# Nanobody edits against a bacterial cation diffusion facilitator

Target, a bacterial cation diffusion facilitator family transporter (possibly a single domain): KLIASSGAALMDVSLPEEDRRQIEGFMRGCCGAEVKFHAIRTREAGSRRFVDFHMLVPGEWTVRHGHDVMEDLIDAMLAKWPDLRVMGHLEPADDPRSYEDLDV

Starting nanobody (VHH), numbered sequentially along its chain: DVQLVESGGGLVQPGGSLRLSCAASESSSRLFLMAWYRQGPGEQRELVAVILFNGETIYADSVKGRFTISRDNAKNMVYLLMSNLRPEDTAVYYCNRFRRGPWGQGTQVTVSS

Predicted complex (target, then binder):
Amino acid sequence: KLIASSGAALMDVSLPEEDRRQIEGFMRGCCGAEVKFHAIRTREAGSRRFVDFHMLVPGEWTVRHGHDVMEDLIDAMLAKWPDLRVMGHLEPADDPRSYEDLDV
Amino acid sequence: DVQLVESGGGLVQPGGSLRLSCAASESSSRLFLMAWYRQGPGEQRELVAVILFNGETIYADSVKGRFTISRDNAKNMVYLLMSNLRPEDTAVYYCNRFRRGPWGQGTQVTVSS
């Protein structure tokens, strides 16, 4: 069942697990195997739901191509769930620094 | 550098069906999110349906339950099966990468008795 908590712990997940799995599944199904996701975080605040994610793409992609793919995914997410607020961060998959931001 | 060609439009009576096709010039692995749009007379272009690389779909409320978008990644094809057509579905239909231009010529669908 749903547990409501005001001022929840910093690492607490704010969305129900079913919602998170639907969102993550949608994201991971958007693109081919060369596109990966990590640091997917979900929160609920007031009447809005927030999704933050890092999208990892091949380093040889142009910035324009990676940006276009990310924006297309975000817009498709908003078409499916209009109440979401979505923020994406584009990172090259072959840069070790892409994997350093997991603890925020 | 990707060419998309729409086909399959035509004149049908209300309640009829049509299947639109969209052929892509290169591998669908570069066409992750694909969509059908339409533009009726004097109207703005509107999104009809989106299909993700893995086959998940999104539909506009006006066509949900009547239209089915599908894709064949091996053949670089995207389809729109339209059933129970209404006069309001009359439009030029365009296939494209989701939210991408430039737009092709489209394929005309006319629903009239």

The site on the target comprised a helical stretch from Gly25 to Cys30, the following loop with Cys31, Gly32, Glu34 and Val35, and nearby Trp61. It also took in a helix running from His65 to Lys80, lined with acidic Asp68, Glu71, Asp72 and Asp75.

Nothing was measured in the lab: the structures were computed, and every effect was judged from a predicted interface. Each mutant was built from and compared with the best design so far, called the reference. All edits were in the binder.

## The CDRs across the loop and acidic helix

The first mutant was F53E+R99K. Binder Phe53 lay against target Cys31 and Gly32 and shared a backbone hydrogen bond with Cys30, while binder Arg99 formed a salt bridge with target Asp75. Predicted affinity was much lower. Lys99 kept the bridge, but Glu53 only grazed the target and lost the hydrogen bond. A carboxylate probably suited this uncharged patch poorly, though neither edit was tested alone.

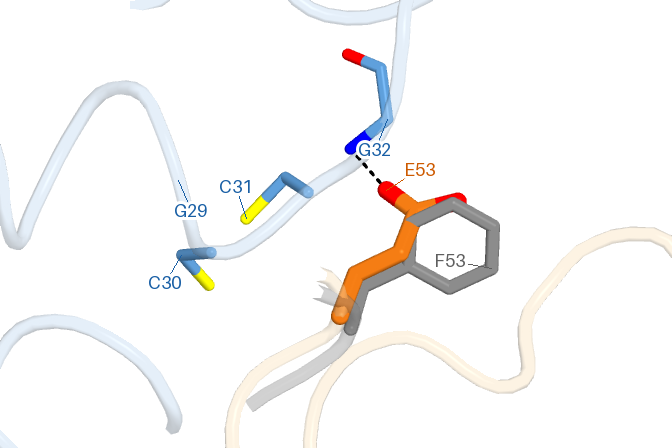
F53E near target Gly29, Cys30, Cys31 and Gly32, with the old side chain gray, the new one orange and target residues blue. The close-ups each come from a single predicted structure, whose polar contacts are dashed; the text counts only contacts that most of the models share.

L33Y replaced a CDR1 leucine that touched target Asp72. Computed binding went down sharply, and the mutant could not be placed with confidence. No contacts were available to explain this, although the ring or its hydroxyl may have been hard to accommodate.

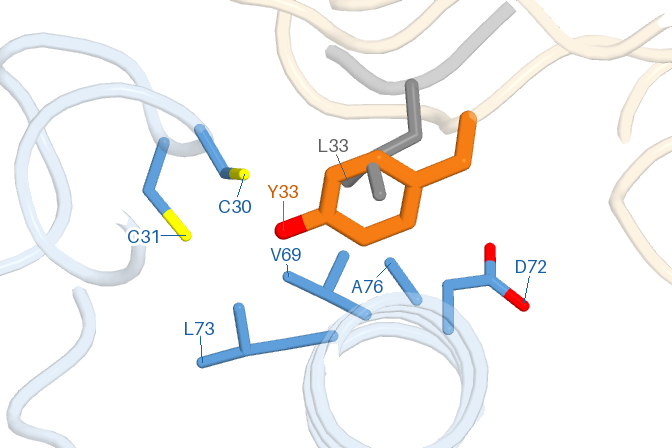
L33Y beside target Cys30, Cys31, Asp72 and Leu73.

F32S+L33Y repeated that edit and also replaced binder Phe32, which contacted target Cys31, Gly32, Val35, Trp61 and Val69. The pair was predicted to be severely damaging, again with an uncertain pose. Since L33Y had done similar harm alone, the serine's share was unknown.

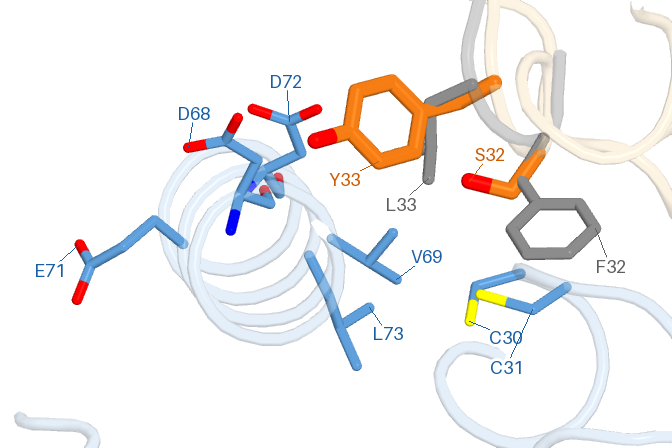
F32S+L33Y laid onto the earlier pose, near target Cys31, Val69 and Asp72.

In CDR3, F98G+R99K changed the phenylalanine resting against target Asp72, Asp75 and Ala76, along with the arginine paired with Asp75. The modelled interface deteriorated. Neither new residue held a steady contact, and the binder shifted. Its Glu56 gained a salt bridge to target Lys80, but its Phe32 left Gly32, Val35 and Trp61. Glycine probably removed both a packing surface and some loop stiffness.

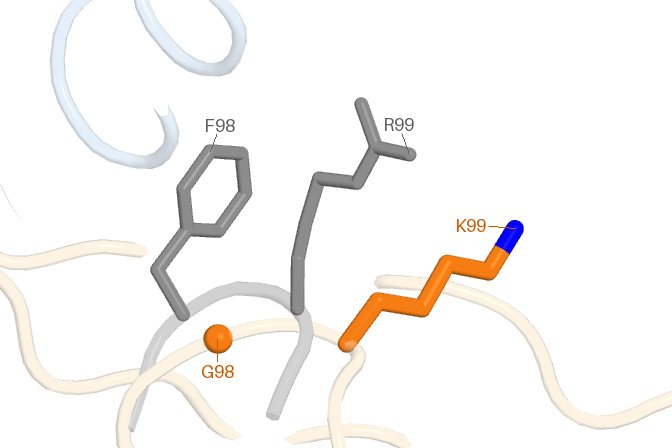
F98G+R99K with the old binder laid onto the new pose and no target residue close enough to draw.

## The flanks of the site and the helix face

R30L+L52I changed binder Arg30, which had no lasting target contact, and Leu52, which touched target Phe26, Gly29 and Cys30. Predicted affinity increased, and this mutant became the reference. Ile52 kept the same partners and Leu30 reached target His65, although binder Phe32 lost Val69. The added nonpolar contact was a plausible cause, but the edits were not separated.

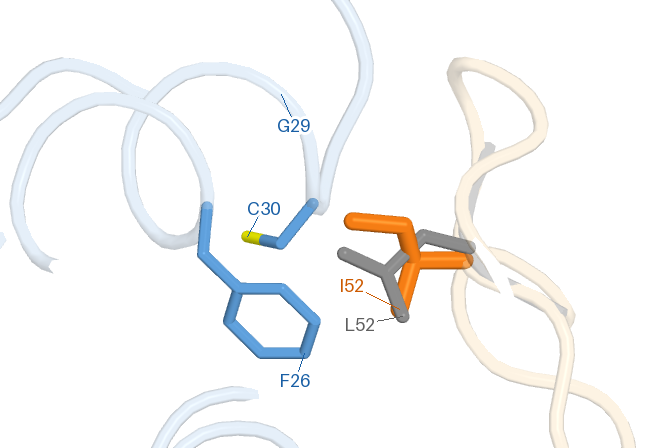
L52I against target Phe26, Gly29 and Cys30.

F98G+R99K was then applied to this reference, where Phe98 still lay along the acidic helix and Arg99 still bridged to target Asp75. Computed binding fell steeply, and no reliable pose emerged. The pair had now been unfavorable in both backgrounds, consistent with CDR3 anchoring the binder on this helix.

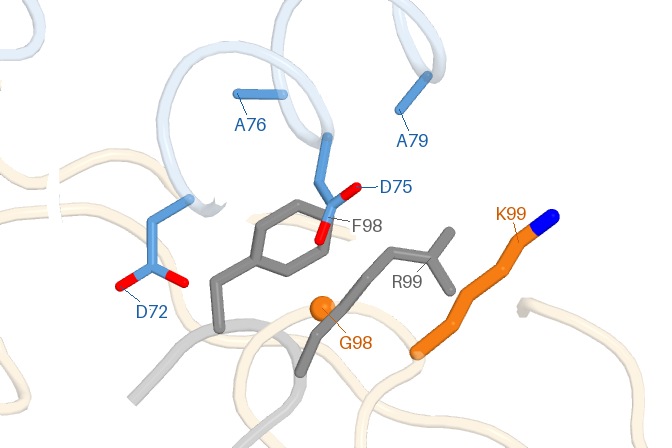
F98G+R99K near target Asp72, Asp75, Ala76 and Ala79.

L33Y+R99K altered the binder's contacts with target Asp72 and Asp75, respectively. Predicted affinity was lower. Tyr33 touched Asp72 and hydrogen-bonded to the backbone of target Ala76, but Lys99 made no steady contact and binder Ile52 lost Gly29. The new hydrogen bond apparently did not offset the missing salt bridge.

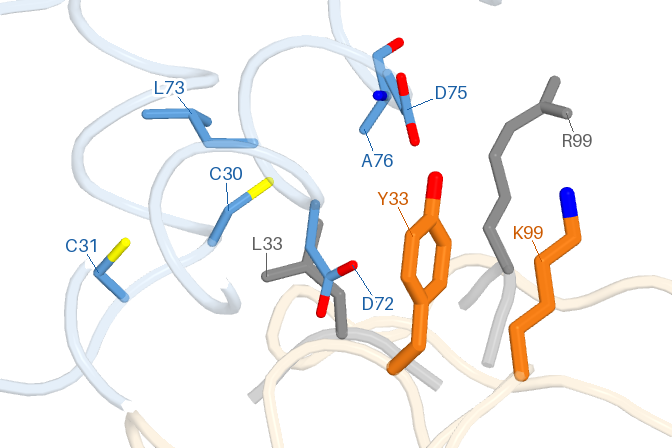
L33Y+R99K near target Asp72, Leu73, Asp75 and Ala76.

F32S+I58A shortened side chains on opposite sides of the interface. Binder Phe32 had been touching target Cys31, Gly32, Glu34 and Val35, while Ile58 met Phe26, Ala76, Ala79 and Lys80. The modelled interface deteriorated badly. Ser32 merely brushed the target, and Ala58 kept only Lys80. The pose moved, pulling binder Ser29 and Leu30 off the Trp61 and His65 patch. Lost packing was the likely cause.

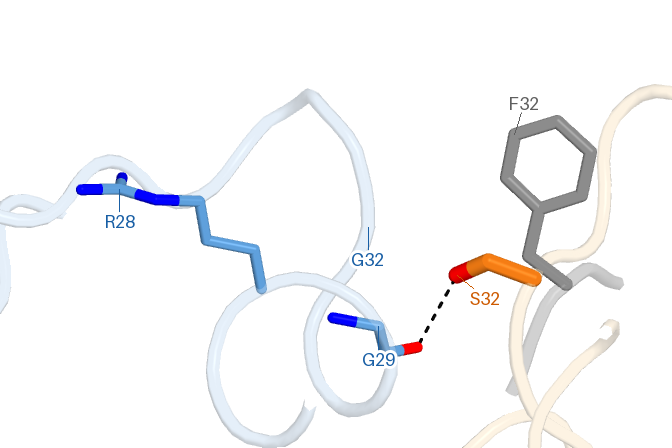
F32S near target Arg28, Gly29 and Gly32, with the old binder laid onto the new pose.

I58A alone trimmed the isoleucine spanning target Phe26, Ala76, Ala79 and Lys80. It was predicted to be highly damaging, and the binder had no dependable placement. This reference seemed to need the larger hydrophobic side chain there.

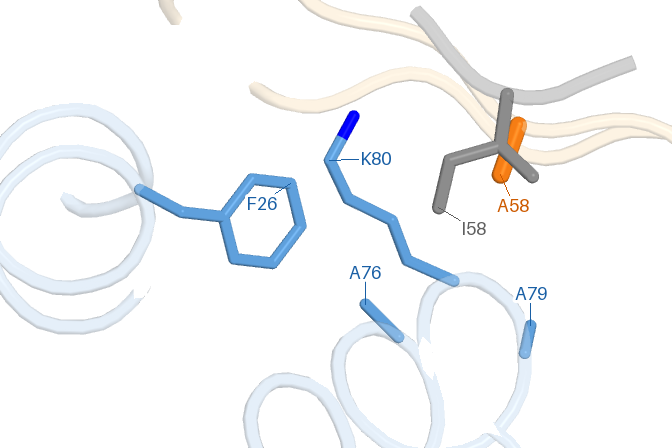
I58A near target Phe26, Ala76, Ala79 and Lys80.

## Between the cysteines and the acidic helix

L33F put a ring in place of the leucine whose only target partner was Asp72. Computed binding went up, and the edit was carried forward. Phe33 contacted target Cys30, Cys31, Asp72, Leu73 and Ala76, although binder Phe32 lost Val35 and Ile52 lost Gly29. The ring appeared to fill a largely nonpolar pocket between the cysteines and the helix. Tyrosine's poorer showing suggested that a hydroxyl was unwelcome there.

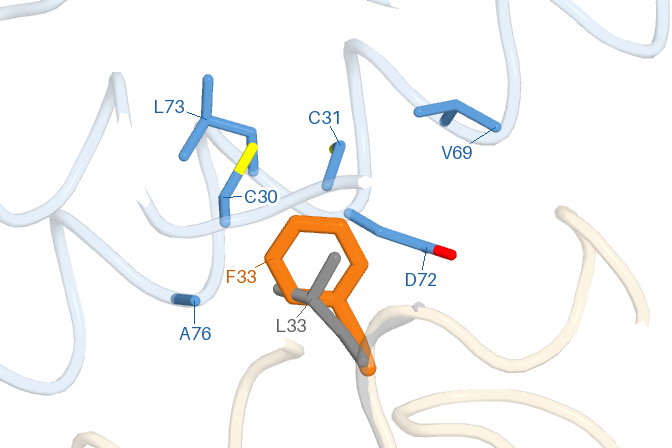
L33F among target Cys30, Cys31, Val69, Asp72, Leu73 and Ala76.

F32Y+I58A+R100H touched every CDR. Binder Phe32 lay against target Cys31 and Gly32, Ile58 met Ala76, Ala79 and Lys80, and Arg100 formed salt bridges with Asp68 and Asp72. The modelled interface improved, and all three edits entered the reference.

Tyr32 kept its packing and added hydrogen bonds to target Glu34 and the Gly32 backbone. His100 touched both aspartates and hydrogen-bonded to Asp72. Ala58 retained Ala79 and Lys80, and the backbone of binder Thr57 gained a hydrogen bond to Lys80. These bonds may have compensated for the smaller residue at 58, or Phe33 may have made its bulk less necessary. No single edit could be credited from this mutant.

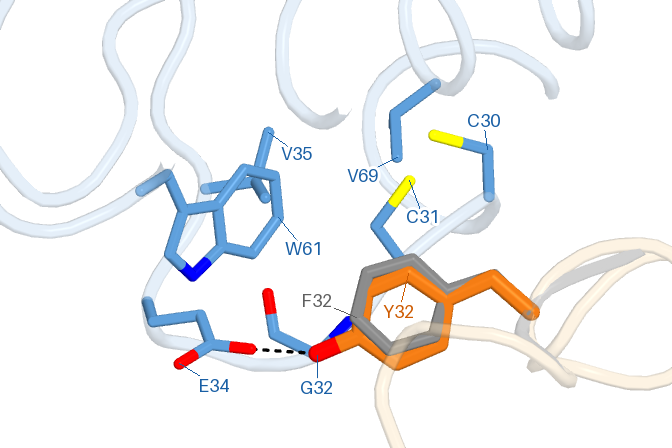
F32Y near target Cys31, Gly32, Glu34 and Val35.

## CDR2 and the Phe26 patch

I52D+F53M replaced binder Ile52, which touched target Phe26 and Cys30, and Phe53, which covered Cys31 and Gly32 and was backbone-bonded to Cys30. Predicted affinity decreased greatly, and the pose was too uncertain to read. Placing aspartate against a hydrophobic patch was probably costly, though losing the ring may also have mattered.

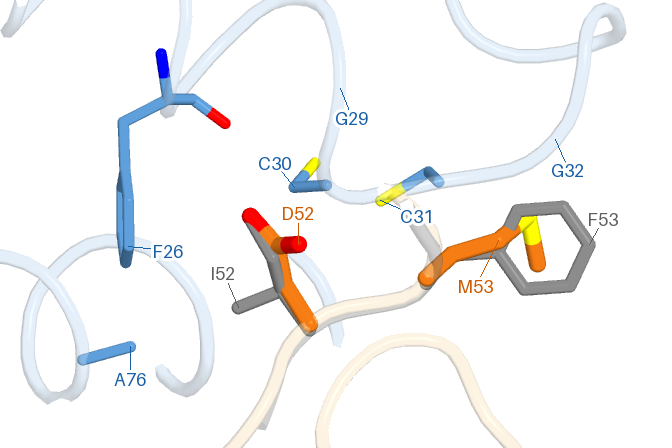
I52D+F53M laid onto the earlier pose, near target Phe26, Cys30, Cys31 and Gly32.

## The target loop, pocket and acidic residues

S29L+F33I+R99Y changed binder Ser29, which touched target Trp61 and hydrogen-bonded to His65, and Phe33 in the pocket. It also replaced Arg99, by then bridging to both Asp72 and Asp75. Computed binding dropped a long way. Leu29 made no steady contact, and its neighbor Leu30 left His65. Ile33 lost Cys31 and Ala76, while Tyr99 touched Asp75 and bonded to Asp72 through its backbone, without salt bridges. Any of these losses could have contributed.

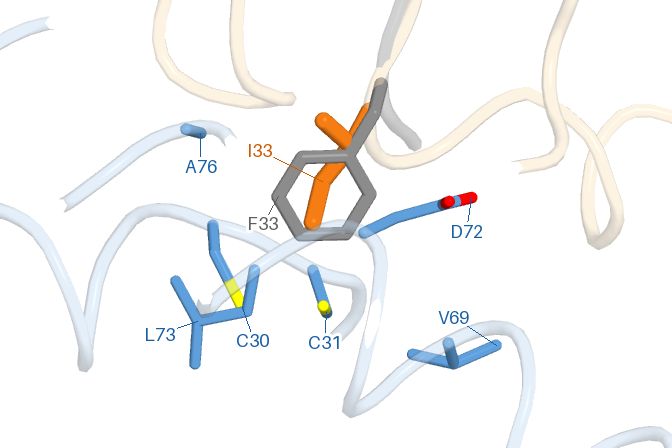
F33I near target Cys30, Cys31, Asp72, Leu73 and Ala76.

Y32F removed only the hydroxyl of binder Tyr32, the residue hydrogen-bonded to target Glu34 and the Gly32 backbone. Predicted affinity was lower. The ring still met Cys31 and Gly32, but both bonds disappeared, as did the salt bridge from binder Arg99 to Asp72. This isolated a benefit of the hydroxyl, probably through its polar contacts with the loop.

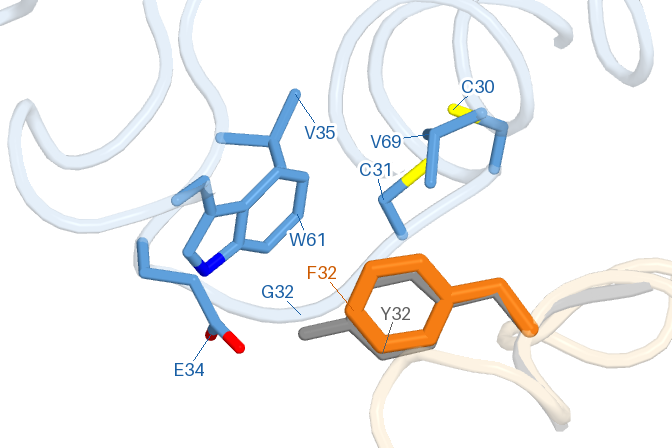
Y32F near target Cys31, Gly32 and Glu34.

Y32E+F33I+R99Y replaced the binder's tyrosine on the target loop, its phenylalanine in the pocket and its arginine at Asp72 and Asp75. The combination was predicted to be very damaging and yielded no trustworthy pose. Glu32 may have been repelled by target Glu34, but the other edits had already appeared in a poor mutant.

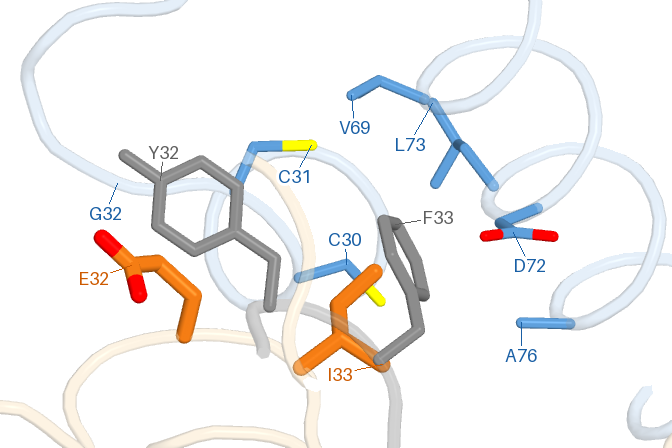
Y32E+F33I near target Cys30, Cys31, Gly32 and Asp72.

F33Y+R99Y added a hydroxyl to the ring between the target's cysteines and helix, and removed the charge facing Asp72 and Asp75. The modelled interface deteriorated markedly. Tyr33 hydrogen-bonded to the backbone of target Leu73, and Tyr99 made only a backbone bond to Asp72. The binder shifted, and its Ser29 and Leu30 left the Trp61 and His65 patch. A crowded pocket and lost charge pairing were both plausible causes.

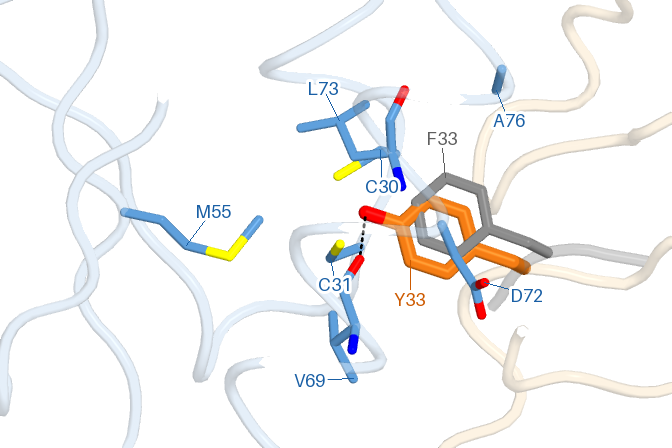
F33Y near target Cys30, Cys31, Asp72 and Leu73.

F53I+H100N changed binder Phe53, on target Cys30 to Gly32, and His100, on Asp68 and Asp72. Predicted affinity was far lower. Ile53 touched only Cys31, and Asn100 had no stable partner. Binder residues 53 and 54 lost their backbone bonds to the target, and Arg99 lost its bridge to Asp72. A flat ring may lie against the glycine-containing loop better than a branched chain does, though the edits' effects could not be separated.

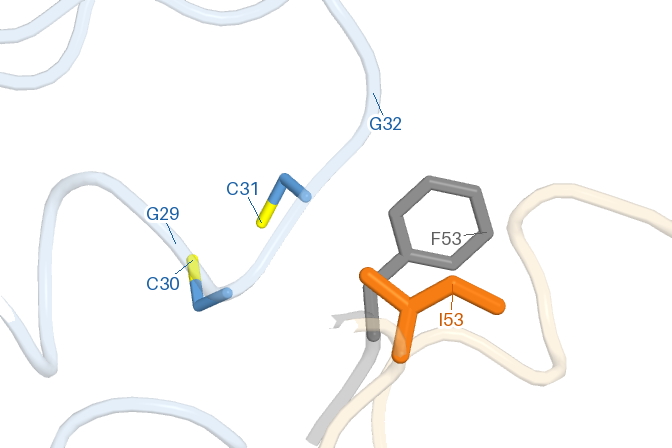
F53I near target Gly29, Cys30, Cys31 and Gly32.

F33L restored the original leucine where Phe33 had contacted target Cys30, Cys31, Asp72, Leu73 and Ala76. Computed binding went down heavily. Leu33 reached only Cys30, the pose shifted, and binder Ser29 and Leu30 again lost their contacts. The ring thus seemed to position CDR1 as well as fill the pocket.

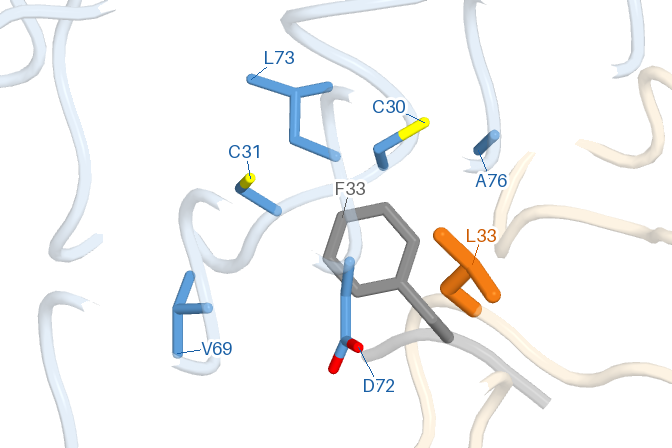
F33L near target Cys30, Cys31, Asp72, Leu73 and Ala76.

Y32A cut back the binder tyrosine that lay against target Cys31 and bonded to Gly32 and Glu34. Predicted affinity decreased sharply. Ala32 kept only Cys31, although binder Phe53 gained packing against Cys30. The loss exceeded that from Y32F, suggesting that the ring contributed along with the hydroxyl.

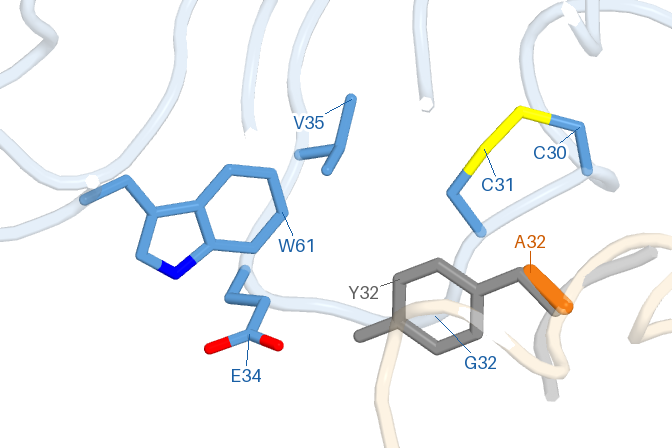
Y32A near target Cys31, Gly32 and Glu34.

## The resulting interface

The best design carried R30L+F32Y+L33F+L52I+I58A+R100H. Its interface was modelled with confidence, and its predicted affinity was much higher than that of the starting nanobody.

Final sequence: DVQLVESGGGLVQPGGSLRLSCAASESSSLLYFMAWYRQGPGEQRELVAVIIFNGETAYADSVKGRFTISRDNAKNMVYLLMSNLRPEDTAVYYCNRFRHGPWGQGTQVTVSS

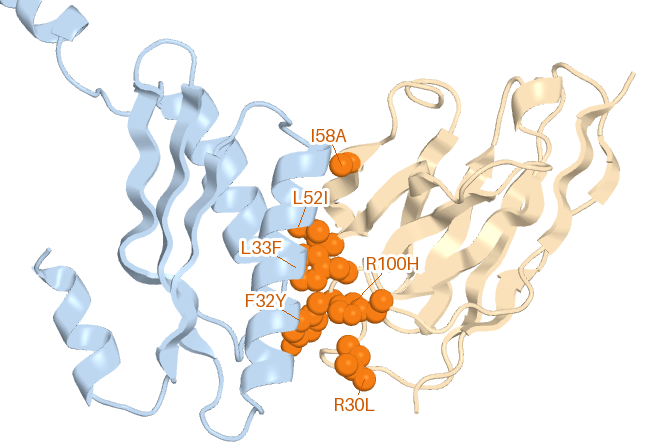
The whole final complex, with the target pale blue, the binder pale orange and side chains that differ from the start as orange spheres.

The predictions favored aromatic residues at binder positions 32 and 33, with the clearest support coming from single edits. Position 33 did best with phenylalanine in the pocket between target Cys30, Cys31 and Leu73. Position 32 preferred tyrosine, whose hydroxyl could reach the polar edge of the loop at Glu34.

Evidence elsewhere came mostly from combined edits. It favored hydrophobic Ile52 and Phe53 over the target's Phe26 to Gly32 stretch, with the binder's backbone hydrogen bonds intact. Along the acidic helix it favored Phe98 for packing, Arg99 for charge pairing and His100 as a hydrogen-bonding partner. Ser29 and Leu30 held the edge at target Trp61 and His65. Ala58 was acceptable only in the later background, alongside Tyr32, Phe33 and His100.

The predictions argued against small residues at binder positions 32 and 98, aliphatic residues or tyrosine at 33, acidic residues at 32, 52 or 53, and combinations that gave up Arg99.